# Reading the interface between a minibinder and a DUF5678 protein

The starting design is a helical minibinder of 66 residues: MLELLKKRLEEKKEEFEYYKEIYGEEEAEKEFYTVINFVQGMIDEYDENGSLSDEVIERLLKLLER

Its target is a DUF5678 domain-containing protein from the DPANN group: MEQSQELELLNGFEKDSAWFHEHINKLRGEGFTGRFVAIKGSKPIASGEKMDSVIKEIEKIGENPSFIFIEFVHPEGYTLIL

Predicted complex (target, then binder):
């Protein structure tokens, strides 16, 4: 394992987090609202209504779920109180 | 710094368990999963070789703070 790999994983995780927050409106427009989405390389690579489904999808494509940014795409603009 | 990171991760896991008991696993996952899992994975993979530099540890600590 290369010494710099830990730093690259951290940098990538932070970049994907920033990308998610910057592009959450586009994700909503693409139908991800109310779903967990996994981000790698500044793009969605998996999604699902449940975390377990997203994890399985990540594993199926050969990635390590531990190092992938996964976040819930909440509805726009509010705490949901009806 | 590594021992502090491990302590803070355990504290975050306790928060997760408490949140899970009150609001359910699905809601708790929305708030806690990705950061806990990332920090735990980094410790599991890189801790024993001394690969976690002080810079990386500090940034992981900041992730746990939100």
């Amino acid at each position: 394992m290369e010494q710099s790999q830990e730093l690259e994983l951290l940098n990538g995780f932070e970049k994907d987090s920033a990308w998610f927050h910057e592009h959450i409106n586009k994700l909503r427009g693409e139908g991800f609202t109310g779903r967990f989405v996994a981000i790698k390389g500044s793009k969605p690579i998996a999604s699902g209504e449940k975390m377990d489904s997203v994890i399985k999808e990540i594993e199926k494509i050969g990635e390590n779920p531990s190092f992938i940014f996964i976040e819930f795409v909440h509805p726009e603009g509010y705490t949901l109180i009806l | 710094m590594l021992e502090l990171l491990k302590k803070r991760l355990e504290e975050k896991k306790e928060e997760f368990e408490y949140y899970k008991e009150i609001y359910g696993e699905e809601e708790a996952e929305k708030e806690f999963y990705t950061v806990i899992n990332f920090v735990q994975g980094m410790i599991d993979e890189y801790d024993e070789n001394g690969s976690l530099s002080d810079e990386v540890i500090e940034r992981l600590l900041k992730l746990l703070e939100r």

The binder's second helix supplies most of the interface. Its K30, Y33 and T34 cover target F36, M51, I55, F69, I70 and F72, while its F38, M42 and Y46 meet target E6, L9, L10, F13 and F67. The third helix lays V56, R59 and L63 along the target's N-terminal helix.

All structures and changes in binding here are computed, not measured. Each design adds binder mutations to the template, meaning the best design so far.

## Y33W and S51E

Q: Do Y33W and S51E weaken or strengthen the binder's grip?

A: Neither; the predicted grip is essentially unchanged, and the template stays. Tryptophan covers target M51 and I55 as tyrosine does, suggesting that either ring suits this hydrophobic patch. Binder loop residue 51 still only grazes target E6.

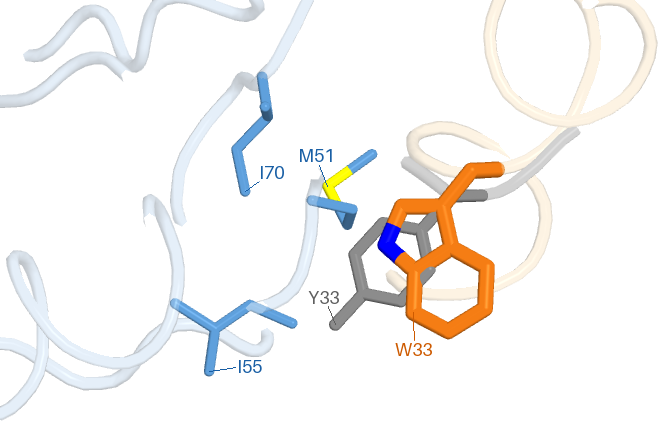
Y33W is shown near target M51, I55 and I70, with the old side chain gray, the new one orange and target residues blue. Throughout, dashed lines are the polar contacts of just the one model drawn; the description keeps to bonds found in a majority of the models.

## F38Y, Y46K and L52R

Q: Which binds more tightly, the F38Y/Y46K/L52R design or the template?

A: The template, by a wide predicted margin. Its F38 sits among target L9, L10, F13 and F67, and its Y46 and L52 lie against target E6. The mutant cannot be placed reliably, so the cost of burying a hydroxyl or adding charges remains conjecture.

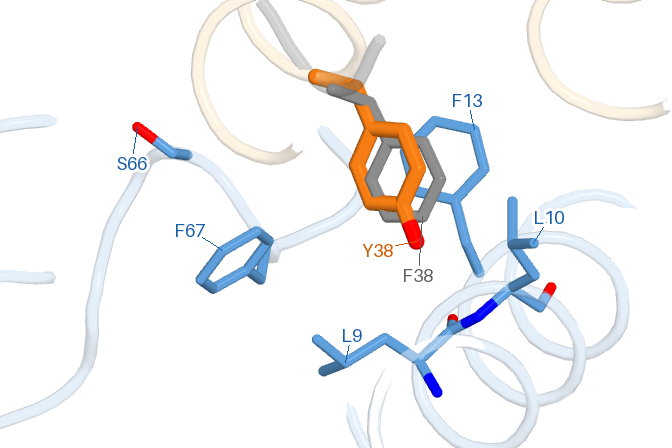
F38Y is shown with target L9, L10, F13 and F67.

## N37M, Y46F and S51L

Q: Is N37M/Y46F/S51L a gain, a loss or neutral for binding?

A: A predicted gain, and this design becomes the template. Binder F46 keeps target E6 and L9 and adds Q5. Binder M37 and L51 only skim target S66 and E6, respectively. All three mutations reduce polarity, which may ease burial, but none can be credited alone.

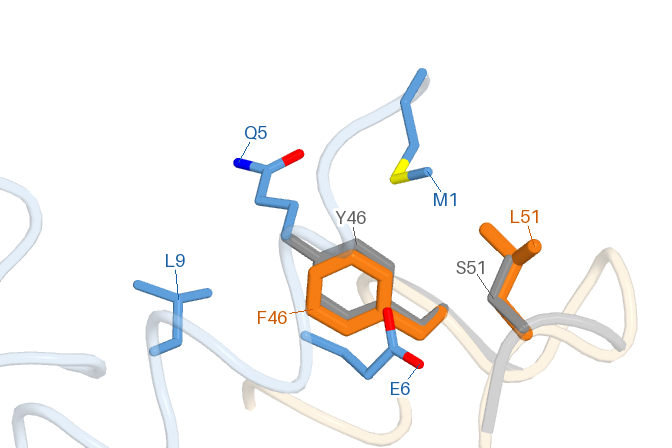
Y46F and S51L are shown with target M1, Q5, E6 and L9.

## T34S and M37N

Q: Is complex formation favoured or disfavoured by T34S with M37N?

A: Disfavoured, in the prediction. Serine keeps the hydrogen bond to the backbone of target I70 but, lacking threonine's methyl, loses target F69. Binder N37 hydrogen-bonds to the backbone of target P65, apparently without making up the difference.

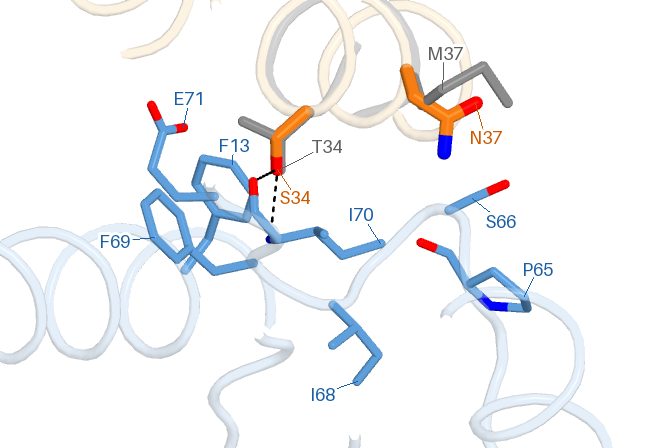
T34S and M37N are shown with target P65, S66, F69 and I70.

## T34F, F38W and L51H

Q: Is T34F/F38W/L51H harmful or helpful?

A: Very harmful, as modelled. Binder F34 reaches target F13 and I68 but forfeits the hydrogen bond to target I70. Binder W38 adds one to the backbone of target S66, H51 meets target E2, and M42 loses target L9. The larger rings may disturb the fit despite their new contacts.

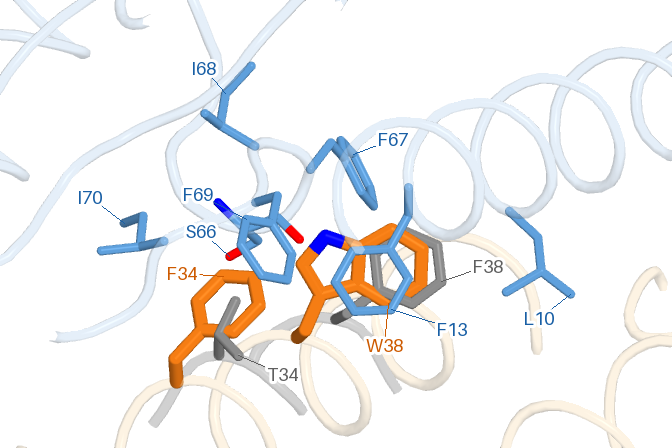
F38W and T34F are shown with target L10, F13, S66, F67 and I70.

## E26K and T34S

Q: Do E26K and T34S loosen or tighten the grip?

A: Neither; computed binding is about the same, so the template stands. Serine again loses target F69, while binder K26 settles against target F36 and F72, where glutamate only brushes target F36 and E49. The two effects may cancel.

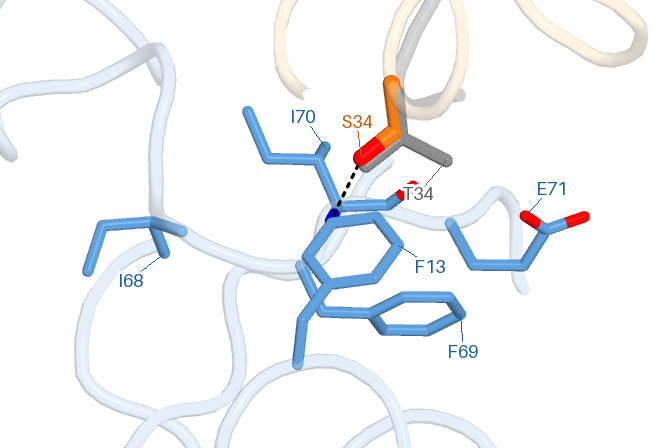
T34S is shown with target F13, I68, F69 and I70.

## Y23P and T34S

Q: Compare Y23P/T34S with the template: which holds the target more tightly?

A: The template is predicted to. Binder S34 hydrogen-bonds to the backbone of target I68 and I70 but loses F69. Binder position 23 makes no lasting contact either way, though proline could destabilize the first helix, where it sits.

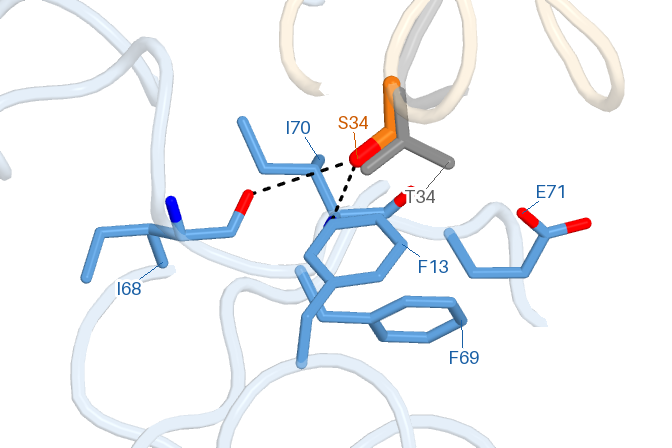
T34S is shown beside target I68, F69, I70 and E71.

## E29L, Y33E and R59K

Q: Does E29L/Y33E/R59K count as gain, loss or neutral?

A: A computed loss. Binder residue 33 leaves target M51, I55 and I70, hydrogen-bonding to target H21 but approaching the like charge of target E71. Lysine loses arginine's hydrogen bond to target N11 and salt bridge with target E14. Binder residue 29 moves from target M51 to F36.

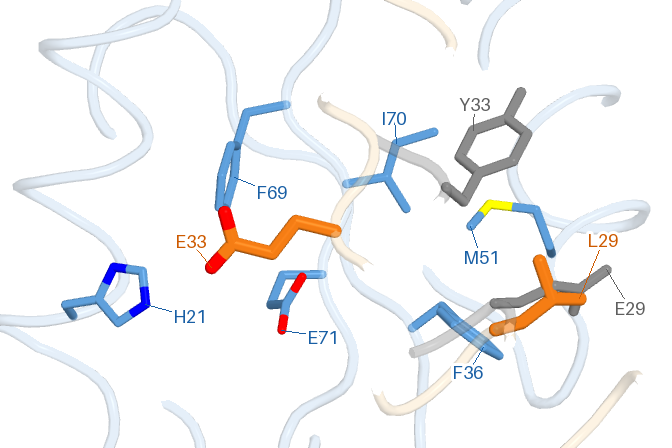
Y33E and E29L are shown near target H21, F36, M51 and E71, with the old binder overlaid on the new pose.

## F38L, E45N and R59F

Q: Does F38L/E45N/R59F favour or disfavour the complex?

A: It strongly disfavours it, by prediction. The smaller L38 no longer reaches target L9, and F59 touches target L10 and E14 without arginine's polar bonds. Binder N45 gains firmer contact with target F67, but binder M42 and L63 lose target L9 and F13, respectively.

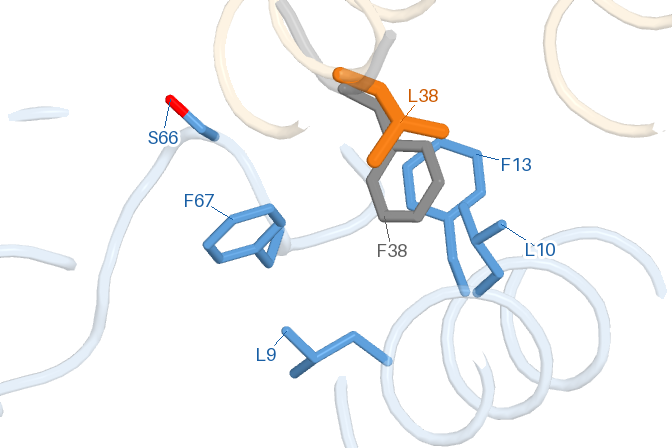
F38L is shown among target L9, L10, F13 and F67.

## E29Q, M37L and V56E

Q: Do E29Q, M37L and V56E harm or help?

A: They are expected to harm binding greatly. In the template, E29 meets target M51, M37 skims target S66, and V56 nestles against target E6, L7 and L10. The mutant's placement is uncertain, but glutamate beside two leucines and another acid is a plausible liability.

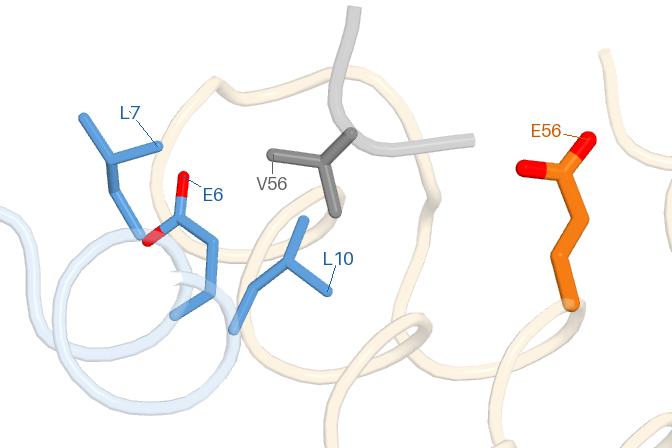
V56E is shown near target E6, L7 and L10, with the mutant overlaid on the template's pose.

## E29F, F38I and V56N

Q: Does E29F/F38I/V56N weaken or strengthen the grip?

A: It weakens the predicted grip. Binder I38 retains only target F13, and N56 merely grazes target L7, although F29 adds target F36. The binder shifts, gaining hydrogen bonds elsewhere while its Y33 loses target I55 and its M42 loses target E6 and L9.

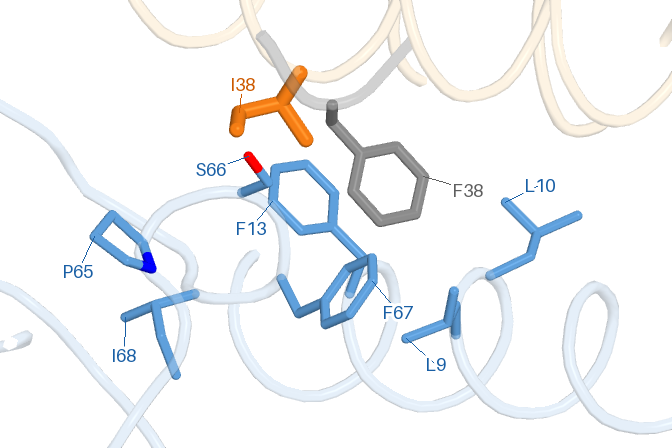
F38I is shown with target L9, L10, F13 and F67.

## Y23G, M37N and F46Y

Q: Which is the tighter binder, Y23G/M37N/F46Y or the template?

A: The template, as computed. The contacts do not explain this: binder Y46 keeps its neighbours and adds a hydrogen bond to target Q5, while residue 37 still skims target S66. Away from the interface, glycine might loosen the binder's first helix.

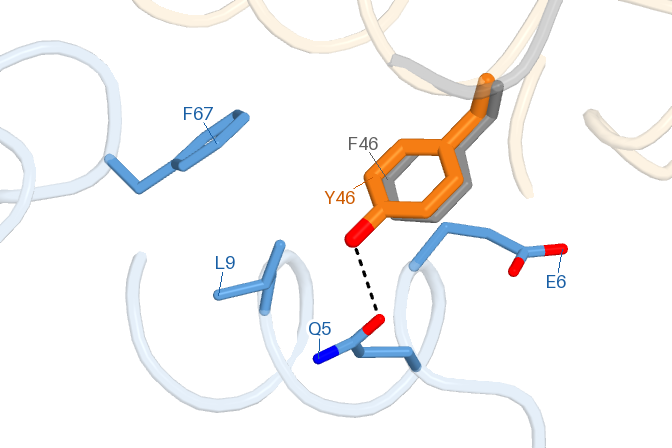
F46Y is shown with target Q5, E6, L9 and F67.

## E26D and L63Y

Q: Gain, loss or neutral: which label fits E26D/L63Y?

A: Loss, in the prediction. Binder D26 trades faint contacts for a salt bridge with target K50, and Y63 keeps leucine's contact with target F13 while adding E14. These contacts offer no clear reason for the decline.

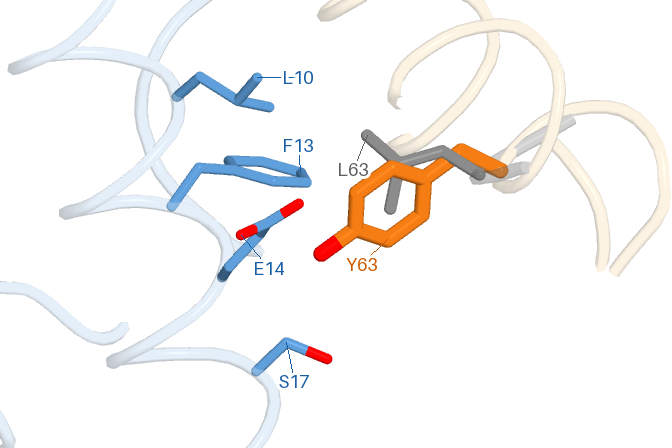
L63Y is shown with target L10, F13, E14 and S17.

## G41Y and R59E

Q: Is complex formation favoured or disfavoured by G41Y with R59E?

A: Strongly disfavoured, as modelled, and no dependable bound arrangement emerges. Glutamate would face target E14 with a like charge where arginine forms a salt bridge. Tyrosine might also crowd target F67, which binder G41 just reaches.

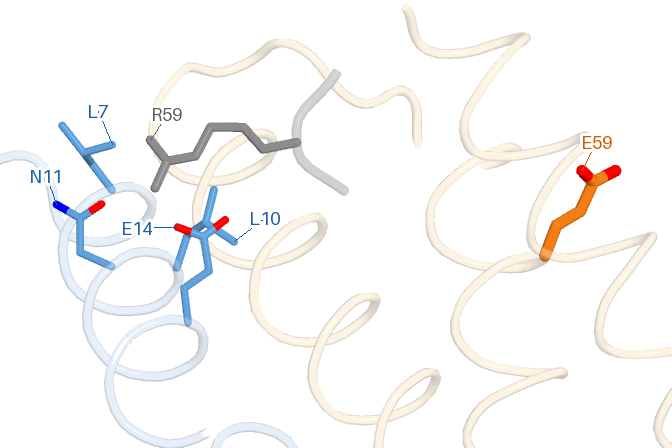
R59E is shown near target L10, N11 and E14, with the mutant overlaid on the template's pose.

## E31K and V56I

Q: Is E31K/V56I harmful or helpful?

A: Helpful, by prediction, and this design becomes the template. Binder I56 keeps target E6 and L10 but drops L7, while residue 31 loses a faint contact with target Y78. Isoleucine may fit more snugly, or lysine may suit the acidic target overall; the contacts establish neither.

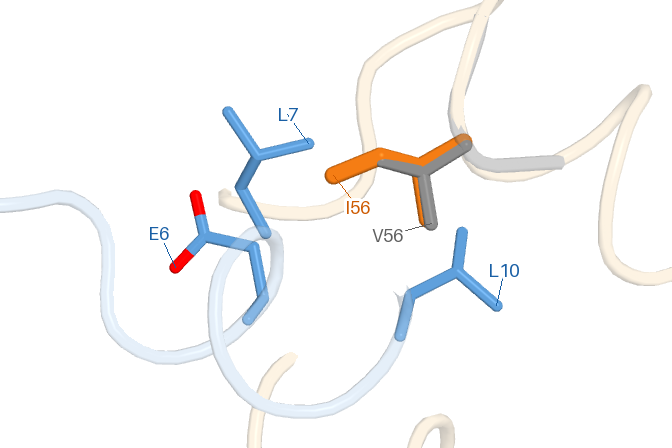
V56I is shown with target E6, L7 and L10.

## F38G and L51H

Q: Do F38G and L51H weaken or strengthen the binder's hold?

A: They greatly weaken the predicted hold. Glycine removes the ring from among target L9, L10, F13 and F67. Binder M42 picks up target L10 and F13, and H51 hydrogen-bonds to target E6, but these seem poor compensation.

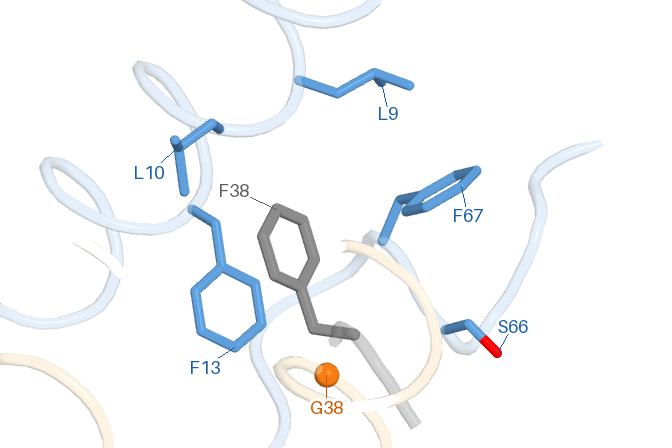
F38G is shown with target L9, L10, F13 and F67.

## T34S, V35T and E45K

Q: Compare T34S/V35T/E45K with the template: which binds more tightly?

A: The template is expected to. Serine again gives up target F69 while hydrogen-bonding to the backbone of target I68 and I70. Binder T35 newly brushes target F13, and K45 leans more firmly on target F67, apparently to no net benefit.

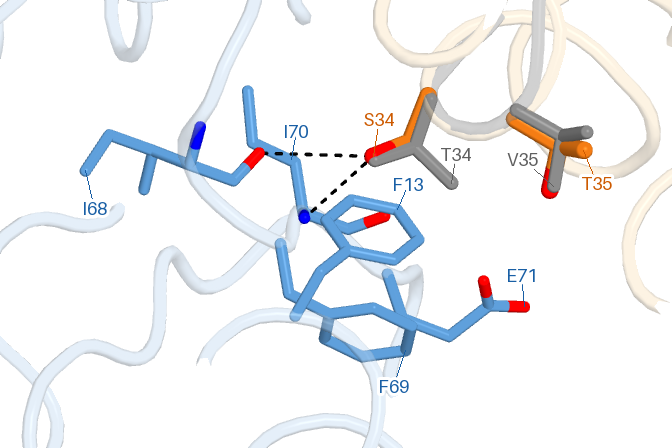
T34S and V35T are shown with target F13, I68, F69 and I70.

## The final design and what the target wants

The best design carries E31K, N37M, Y46F, S51L and V56I: MLELLKKRLEEKKEEFEYYKEIYGEEEAEKKFYTVIMFVQGMIDEFDENGLLSDEIIERLLKLLER

It is predicted to bind far better than the starting design, with moderate confidence in the modelled interface.

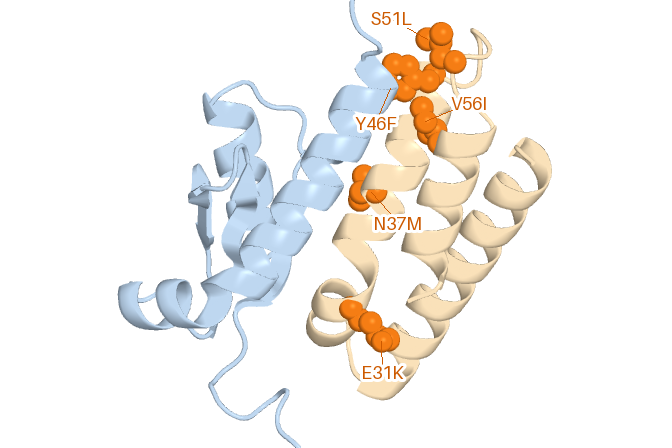
The whole final complex is shown with the target pale blue, the binder pale orange and the mutated side chains as orange spheres.

The predictions favour phenylalanine at binder position 38, filling the patch of target L9, L10, F13 and F67, and arginine at 59, engaging target N11 and E14. Every design replacing either fares worse, though always with other mutations present. Threonine appears best at 34, combining a hydrogen bond to the backbone of target I70 with contact to target F69.

Around these, the favoured binder has an aromatic ring at 33 over target M51 and I55, K30 against target F36 and F72, and hydrophobic M42, F46, I56 and L63 along the target's N-terminal helix. Its K31, M37 and L51 accompany predicted gains with little or no direct contact. The predictions argue against acids at binder positions 33, 56 and 59, bulky rings at 34 and 41, and proline or glycine at 23. Extra hydrogen bonds do not appear to replace lost hydrophobic packing.